# Mutating a minibinder against ribosomal silencing factor RsfS

The surface that the binder covered ran from a largely hydrophobic loop, across strands bearing both nonpolar and acidic side chains, to a helical rim. It belonged to ribosomal silencing factor RsfS from the PVC group of bacteria. Nothing was measured at the bench: structures and effects on binding were all computed.

Target sequence: MEKTELLNIISQIIYDKKGFNILALDLRGISSICDYIIIAEGNVERHIKAIGNEIIEQLKKLNQKPLHVEGLQDSDWVVIDYLDIMVHLFKPHLRETYALEQLWNAGKIIDLKIKVES

Starting binder sequence: MKYSKEELYKIILEFADLLEEKGIEDIEEAKRLNEIIKEKYGLSEVDAQFVFMIGFFYDRDFLRRVVERR

Predicted complex (target, then binder):
């Protein structure tokens, strides 16, 4: 499966589960940690956990398993590491707390093709 | 890019080990230590951010397994 197709699938799952402020960044040539990062928010820990679980469950059906998962059980911040793609889920205002602005300044924004109801 | 993924994970583990050794649990204290690590290795802002995020939040046993490649 193409990596950009997987980015769109993950982002669509987040949107369908009512995640918001969804941003995908291209980090190729900027860092060797991953090729792409998806950053999104949920309202509360339970909401973030539900989004994270849905991502993991749906990608499992596509034979995509995370290398590592952090914070899923009871956290303001969930990381799902798919090696080339990292997913970060936050409560509102935690982006400020963790000073993620360096990623926004350096990364190239990816145009996500999310299907919306309107 | 100055560092490979493998080299960055070694730096990440060093940061995590220092946090544990010094008993640092406070985010602002961890950020200060991260600035020292950033200067030591000449990390880019993005790589320094990853060192902080992964080193502060990931399970240390997982990080050790990644670095040791057993």
């Amino acid at each position: 499966m193409e990596k950009t197709e997987l980015l769109n699938i993950i982002s669509q799952i987040i949107y369908d589960k009512k995640g918001f402020n969804i941003l995908a960044l291209d980090l190729r040539g900027i860092s060797s940690i991953c090729d792409y990062i998806i950053i999104a928010e949920g309202n509360v820990e339970r909401h973030i956990k539900a989004i994270g679980n849905e991502i993991i469950e749906q990608l499992k059906k596509l034979n995509q398993k995370p290398l590592h998962v952090e914070g899923l059980q009871d956290s303001d911040w969930v990381v799902i590491d798919y090696l080339d793609i990292m997913v970060h889920l936050f409560k509102p205002h935690l982006r400020e707390t963790y000073a993620l602005e360096q990623l926004w300044n350096a990364g190239k924004i990816i145009d996500l093709k999310i299907k919306v109801e309107s | 890019m100055k560092y490979s993924k493998e080299e960055l994970y070694k730096i990440i583990l060093e940061f995590a080990d220092l946090l544990e050794e010094k008993g640092i649990e406070d985010i602002e204290e961890a950020k200060r230590l991260n600035e020292i690590i950033k200067e030591k290795y000449g990390l880019s802002e993005v790589d320094a951010q990853f060192v902080f995020m992964i080193g502060f939040f990931y399970d240390r046993d997982f990080l050790r397994r990644v670095v040791e490649r057993r």

The 70-residue binder laid its N-terminus along the target loop around Ser32 and Ile33. Its third helix crossed the strands near target Trp77 and Met86, and its second helix met the rim at target Thr97 and Tyr98. Each round mutated the best design so far, called the template.

## Round 1: p.Lys31Tyr

The mutation p.Lys31Tyr left the modelled interface essentially unchanged and was not kept. In the binder's second helix, Lys31 had hydrogen-bonded to the backbone of target Thr97, whereas tyrosine found no lasting partner. That bond therefore seemed to contribute little.

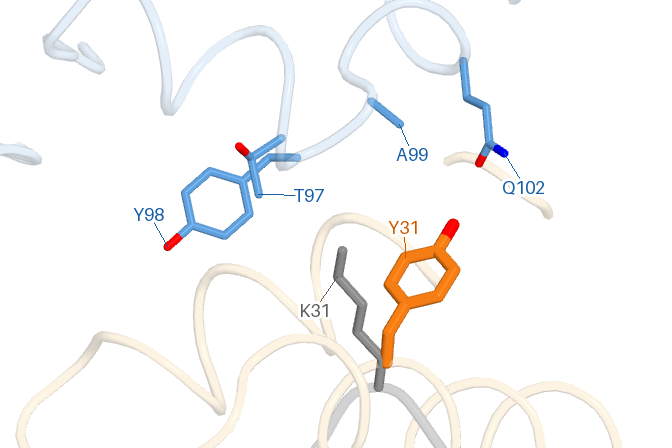
The site of p.Lys31Tyr, with the old side chain in gray, the new one in orange, and target Thr97, Tyr98, Ala99 and Gln102 in blue. Dashes in these pictures mark polar contacts in a single prediction; the discussion ignores those that don't recur across predictions.

## Round 2: p.Lys31Phe and p.Phe57Met

With p.Lys31Phe and p.Phe57Met, the modelled interface improved, and both entered the template. Binder position 31 traded its bond to target Thr97 for packing against the ring of Tyr98. In the third helix, binder position 57 kept target Trp77 but left Tyr98 for Glu70 and Val79. Either the new aromatic pairing or methionine's flexible fit against the strands could have helped.

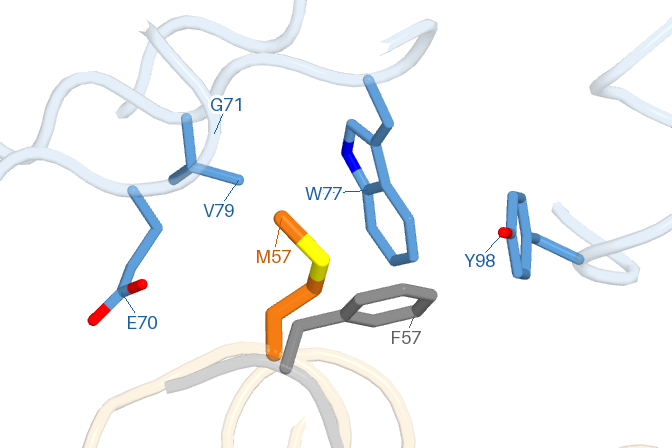
The mutation p.Phe57Met among target Glu70, Trp77, Val79 and Tyr98.

## Round 3: p.Phe31Gln and p.Tyr58His

The modelled interface deteriorated sharply under p.Phe31Gln and p.Tyr58His, which were discarded. Binder Gln31 only grazed target Thr97, where phenylalanine had rested on Tyr98. In the loop after the third helix, binder His58 retained target Val79 but lost tyrosine's packing with His68 and Glu70 and its hydrogen bond to Asp81. Both sites shed packing, so neither could be blamed alone.

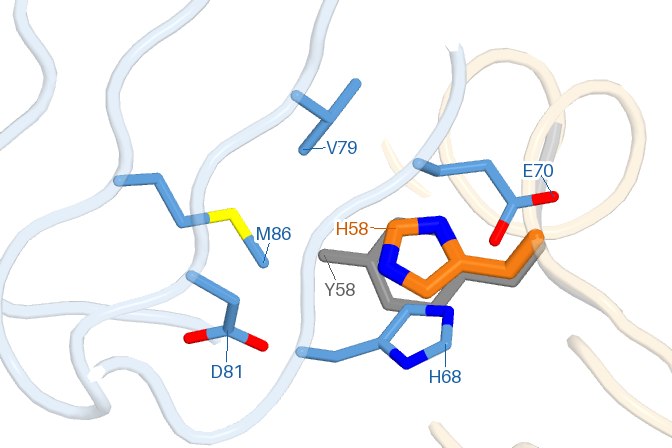
Target His68, Glu70, Val79 and Asp81 around p.Tyr58His.

## Round 4: p.Lys5Arg and p.Gln49Val

Together, p.Lys5Arg and p.Gln49Val made no appreciable difference to the modelled interface, and the template stood. Binder Arg5, in the first helix, preserved lysine's hydrogen bonds to target Ser32 and Ile33 while shifting some packing from Ile33 to Leu83. Binder Val49 gave up a bond to the backbone of target Tyr98, kept Leu103 and added Gln102. Gains and losses may have cancelled.

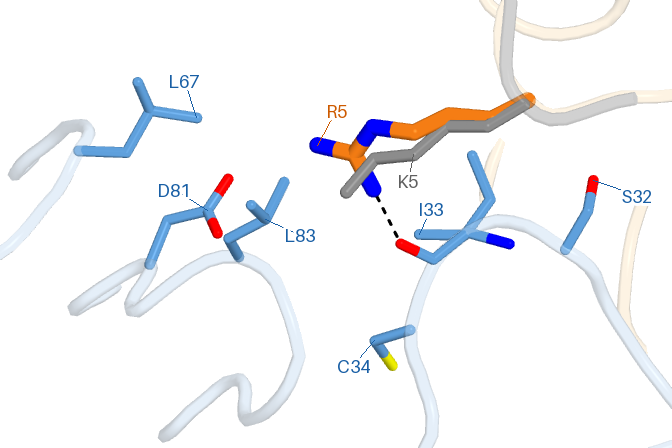
The mutation p.Lys5Arg beside target Ser32, Ile33 and Leu83.

## Round 5: p.Met53Phe and p.Asp59Tyr

After p.Met53Phe and p.Asp59Tyr, the modelled interface deteriorated severely, and neither was retained. Binder Phe53 kept target Trp77 and His88 and added Leu100, but binder Tyr59 lost the backbone hydrogen bond to target Glu70. Farther away, binder Ser4 and Lys5 lost their backbone bonds to target Ser32, while binder Lys5 and Tyr9 engaged target Asp81. Such distant changes suggested that added bulk had shifted the binder.

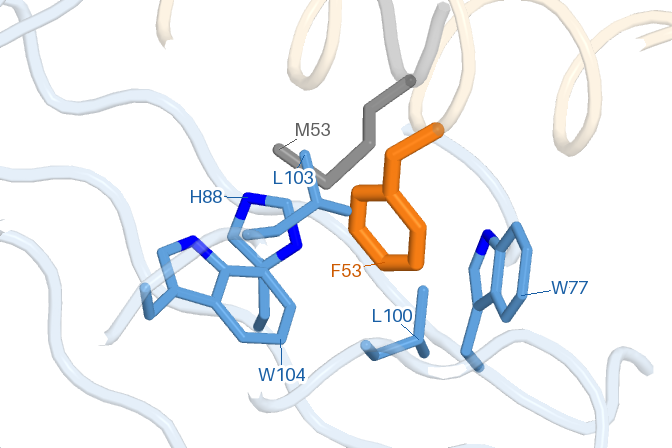
The site of p.Met53Phe, with target Trp77, His88 and Leu100.

## Round 6: p.Met57Arg

On its own, p.Met57Arg improved the modelled interface and was carried forward. Like methionine, binder Arg57 lay against target Glu70 and Trp77, but it exchanged contact with Val79 for a hydrogen bond to the Trp77 backbone. Arginine plausibly suited the site because its long stem could pack while its positive tip donated a bond near an acidic residue. Binder Met53 and Tyr58 also gained contact with target Leu100 and Met86, respectively.

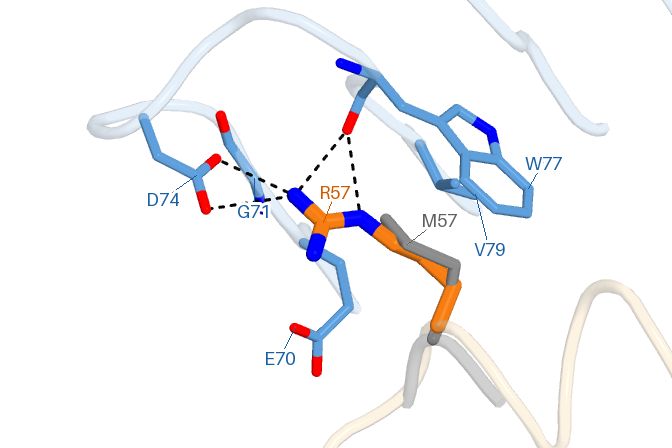
Target Glu70, Asp74, Trp77 and Val79 around p.Met57Arg.

## Round 7: p.Tyr58Asp

A large deterioration of the modelled interface followed p.Tyr58Asp, so tyrosine stayed. Binder Tyr58 had covered target His68, Glu70, Val79, Asp81 and Met86 and hydrogen-bonded to Asp81. Aspartate lost all of this and placed a negative charge near target Glu70, probably adding repulsion to the cost of removing the ring.

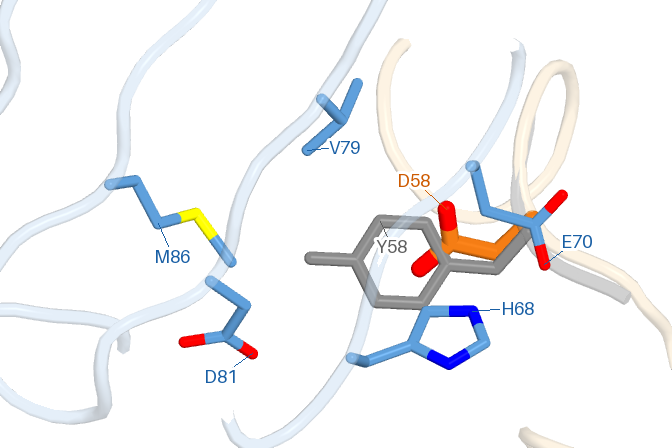
The mutation p.Tyr58Asp with target His68, Glu70, Val79, Asp81 and Met86.

## Round 8: p.Lys5Val and p.Phe50Ile

The pair p.Lys5Val and p.Phe50Ile made the modelled interface deteriorate and was dropped. From the third helix, binder Phe50 had filled a pocket lined by target Leu27, Ser31, Ile33, Cys34, Ile37, Met86 and Leu103; isoleucine reached only Ile33. Binder Val5 kept the backbone bond to target Ser32 but lacked lysine's bond to Ile33. An underfilled pocket was a likely cause, although the mutations were not separated.

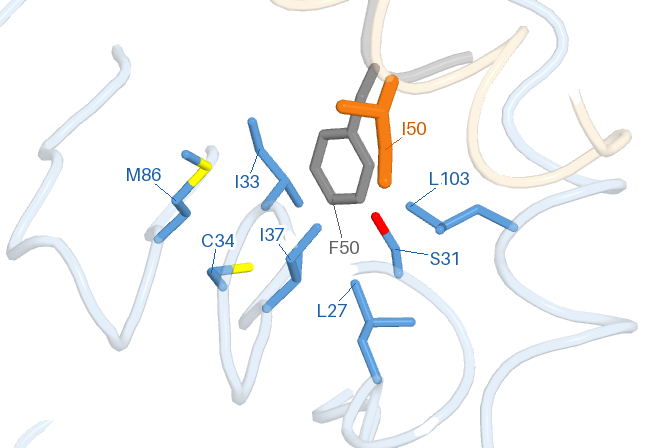
The site of p.Phe50Ile, with target Leu27, Ile33, Cys34, Ile37, Met86 and Leu103.

## Round 9: p.Tyr58Trp

The modelled interface deteriorated with p.Tyr58Trp, leaving the template as it was. Binder Trp58 touched the same target residues as tyrosine but made no hydrogen bond to Asp81. Binder Phe50 and Ile54 also lost contact with target Met86, suggesting that the larger ring disturbed the seating of the neighbouring helix.

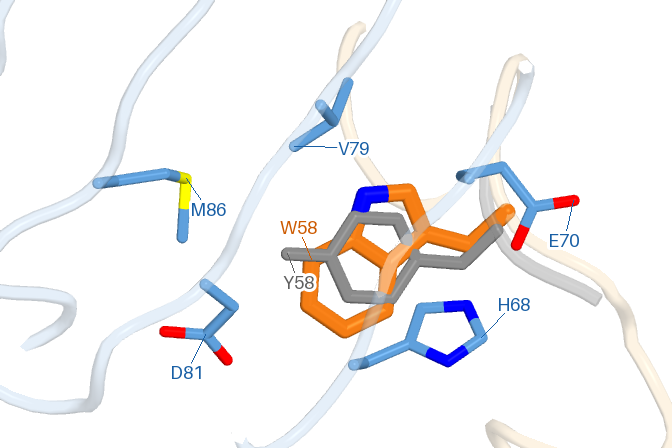
Target His68, Glu70, Val79, Asp81 and Met86 around p.Tyr58Trp.

## Round 10: p.Met1Trp

The mutation p.Met1Trp caused the modelled interface to deteriorate and was set aside. Binder Met1 had lain along the target loop from Gly29 to Ser32. Tryptophan made no stable contact, and binder Ser4 lost its backbone bond to target Ser32. A slim, flexible side chain apparently followed this loop better than a bulky ring.

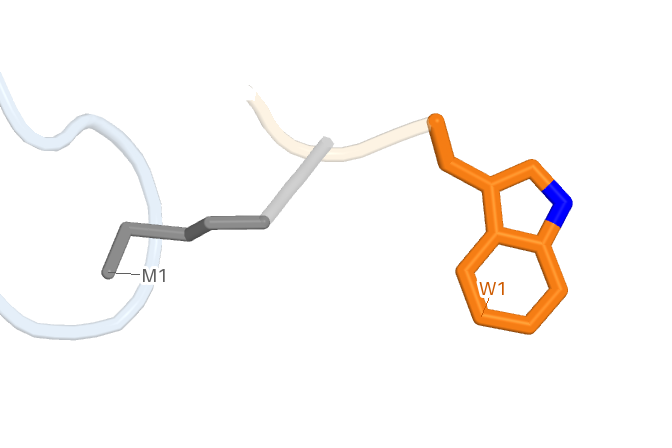
The site of p.Met1Trp, with the old binder laid onto the new pose and no target residue near enough to draw.

## Round 11: p.Lys5Gln and p.Leu8Ile

When p.Lys5Gln and p.Leu8Ile were combined, the modelled interface deteriorated, and both were rejected. Binder Gln5 preserved the hydrogen bonds to the target loop but no longer packed against its Ile33. Binder Ile8 touched target Ile33, as leucine had. These small contact changes did not clearly explain the result.

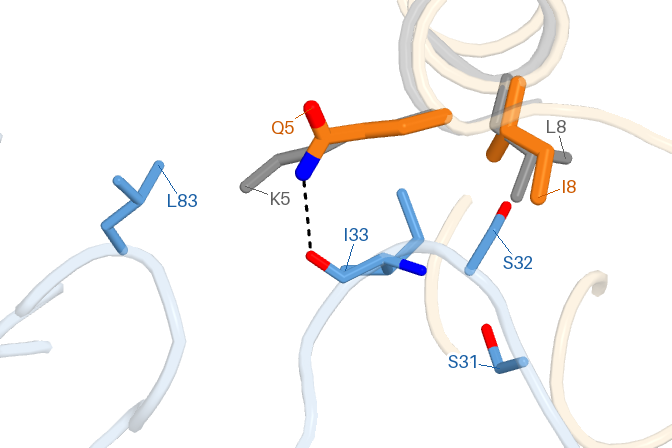
The mutations p.Lys5Gln and p.Leu8Ile beside target Ser31, Ser32, Ile33 and Leu83.

## Round 12: p.Phe50Tyr

With p.Phe50Tyr, the modelled interface deteriorated steeply, so phenylalanine remained. Binder Tyr50 gained a hydrogen bond to target His88 and kept Ile33, Ile37, Met86 and Leu103, but lost Leu27, Ser31 and Cys34. Accommodating a hydroxyl in this mostly nonpolar pocket probably displaced the ring, at a cost the new bond did not repay.

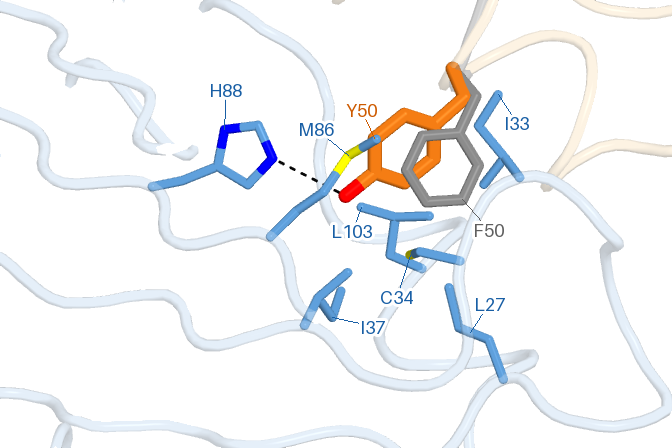
The site of p.Phe50Tyr, with target Leu27, Ile33, Cys34, Met86 and His88.

## Round 13: p.Met1Glu and p.Ile12Met

Introducing p.Met1Glu and p.Ile12Met led the modelled interface to deteriorate, and neither was kept. Binder Glu1 bonded to the backbone of target Gly29 but lost Ile30, while binder Met12 settled against target Ile33, which isoleucine had only brushed. Elsewhere, binder Ser4 lost its bond to target Ser32, and binder Ile54 and Phe62 parted from target Ile33 and Leu67, respectively. These losses may have outweighed the local gains.

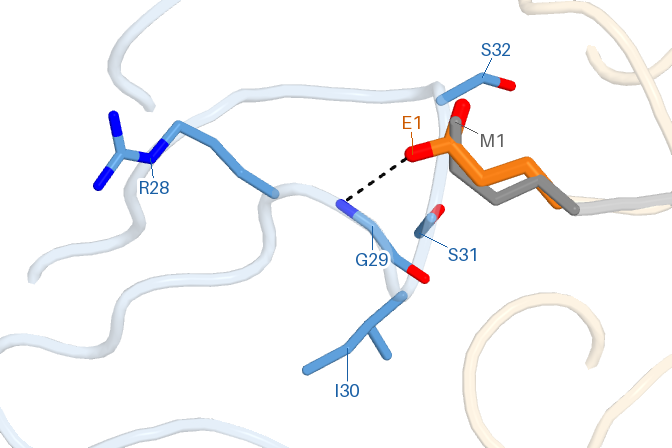
Target Gly29, Ile30, Ser31 and Ser32 alongside p.Met1Glu.

## Round 14: p.Leu8Ile and p.Arg57Leu

The modelled interface deteriorated under p.Leu8Ile and p.Arg57Leu, and the template was retained. Binder Ile8 still met target Ile33. Binder Leu57 packed against target Glu70, Trp77 and Val79 but offered neither arginine's charge nor its bond to the Trp77 backbone. That loss was a plausible cause, although p.Leu8Ile, also present in round 11, could have contributed.

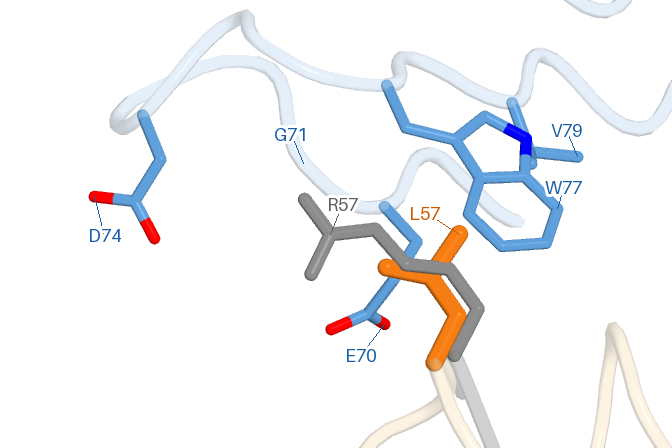
The mutation p.Arg57Leu among target Glu70, Trp77 and Val79.

## Round 15: p.Glu45Ser and p.Phe62Tyr

The combination of p.Glu45Ser and p.Phe62Tyr improved the modelled interface and joined the template. Binder Ser45 gave up glutamate's contact with target Gln102. In the fourth helix, binder Tyr62 kept target His68 but lost Leu67. Binder Tyr58 also lost contact with target Met86 and Asp81, hydrogen bond included. These losses did not explain the improvement, and neither mutation was tested alone.

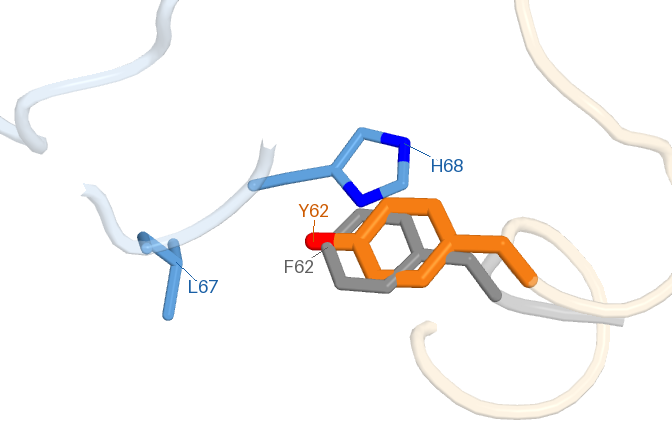
The site of p.Phe62Tyr, with target Leu67 and His68.

## Round 16: p.Asp47Thr and p.Arg57Glu

Under p.Asp47Thr and p.Arg57Glu, the modelled interface deteriorated drastically, and both were discarded. Binder Asp47 had hydrogen-bonded to target Ser31, and binder Arg57 to target Ser75 and the Trp77 backbone. The mutant could not be placed reliably on the target, so its contacts were unknown. Charge reversal beside target Glu70 may have been repulsive, but replacing binder Asp47 may also have mattered.

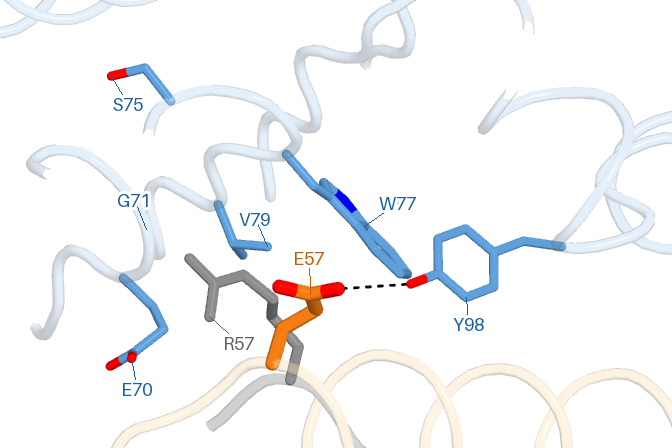
Target Glu70, Ser75, Trp77 and Val79 around p.Arg57Glu.

## Round 17: p.Ser4Thr

The modelled interface held about level with p.Ser4Thr, which was not adopted. Binder Ser4 had made a backbone hydrogen bond to target Ser32, whereas threonine only skimmed that residue. This particular bond thus appeared dispensable, and its loss alone was unlikely to explain the earlier deteriorations.

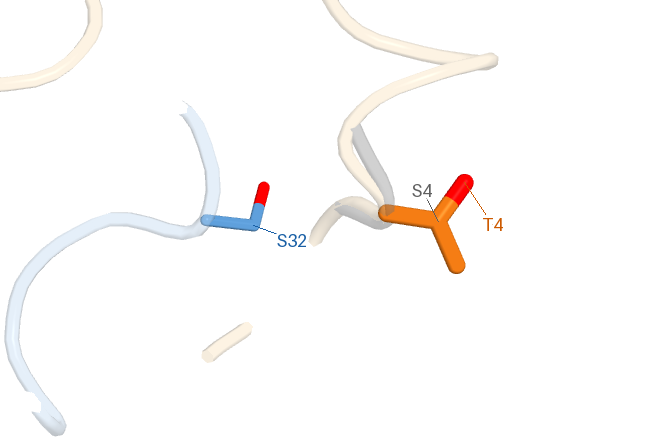
The mutation p.Ser4Thr next to target Ser32.

## The final design and what the predictions favored

The best design came from round 15 and carried p.Lys31Phe, p.Glu45Ser, p.Phe57Arg and p.Phe62Tyr relative to the start. Its modelled interface was greatly improved over the starting one and was predicted with confidence.

Final binder sequence: MKYSKEELYKIILEFADLLEEKGIEDIEEAFRLNEIIKEKYGLSSVDAQFVFMIGFRYDRDYLRRVVERR

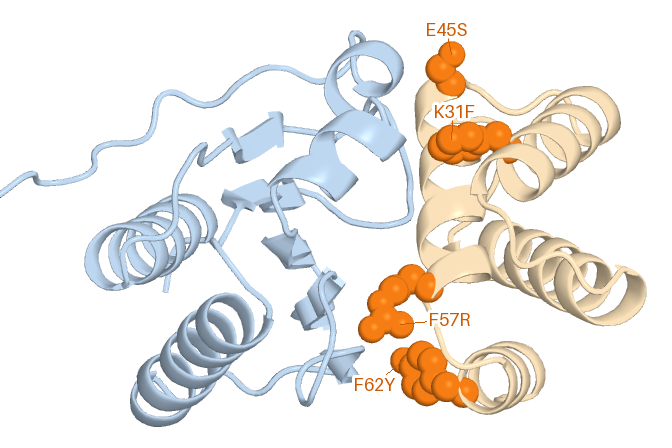
The whole final complex, with the target in pale blue, the binder in pale orange and the side chains that differ from the start as orange spheres.

The predictions favored an interface carried by the binder's third helix and the loop after it. Binder position 50 was best served by phenylalanine, a nonpolar ring filling the pocket around target Leu27, Ile33 and Ile37. At binder position 57, arginine combined packing, hydrogen bonding and positive charge beside target Glu70 and Trp77, and gave the only improvement traced to a single mutation. At binder position 58, tyrosine's fit over target His68, Glu70 and Val79 seemed to matter more than its bond to Asp81.

Around this core, the favored design kept binder Met1, Lys5, Leu8 and Asp47 along the target loop, and binder Met53 against the strands. It also carried Phe31 against target Tyr98, along with binder Ser45 and Tyr62, though these were supported only by paired mutations.

In the binder, the predictions argued against a hydroxyl on the ring at position 50, an acid or a larger ring at 58, and tryptophan at 1. Paired mutations also cautioned, less firmly, against a smaller side chain at 50, an acid at 57 and extra bulk at 53 and 59.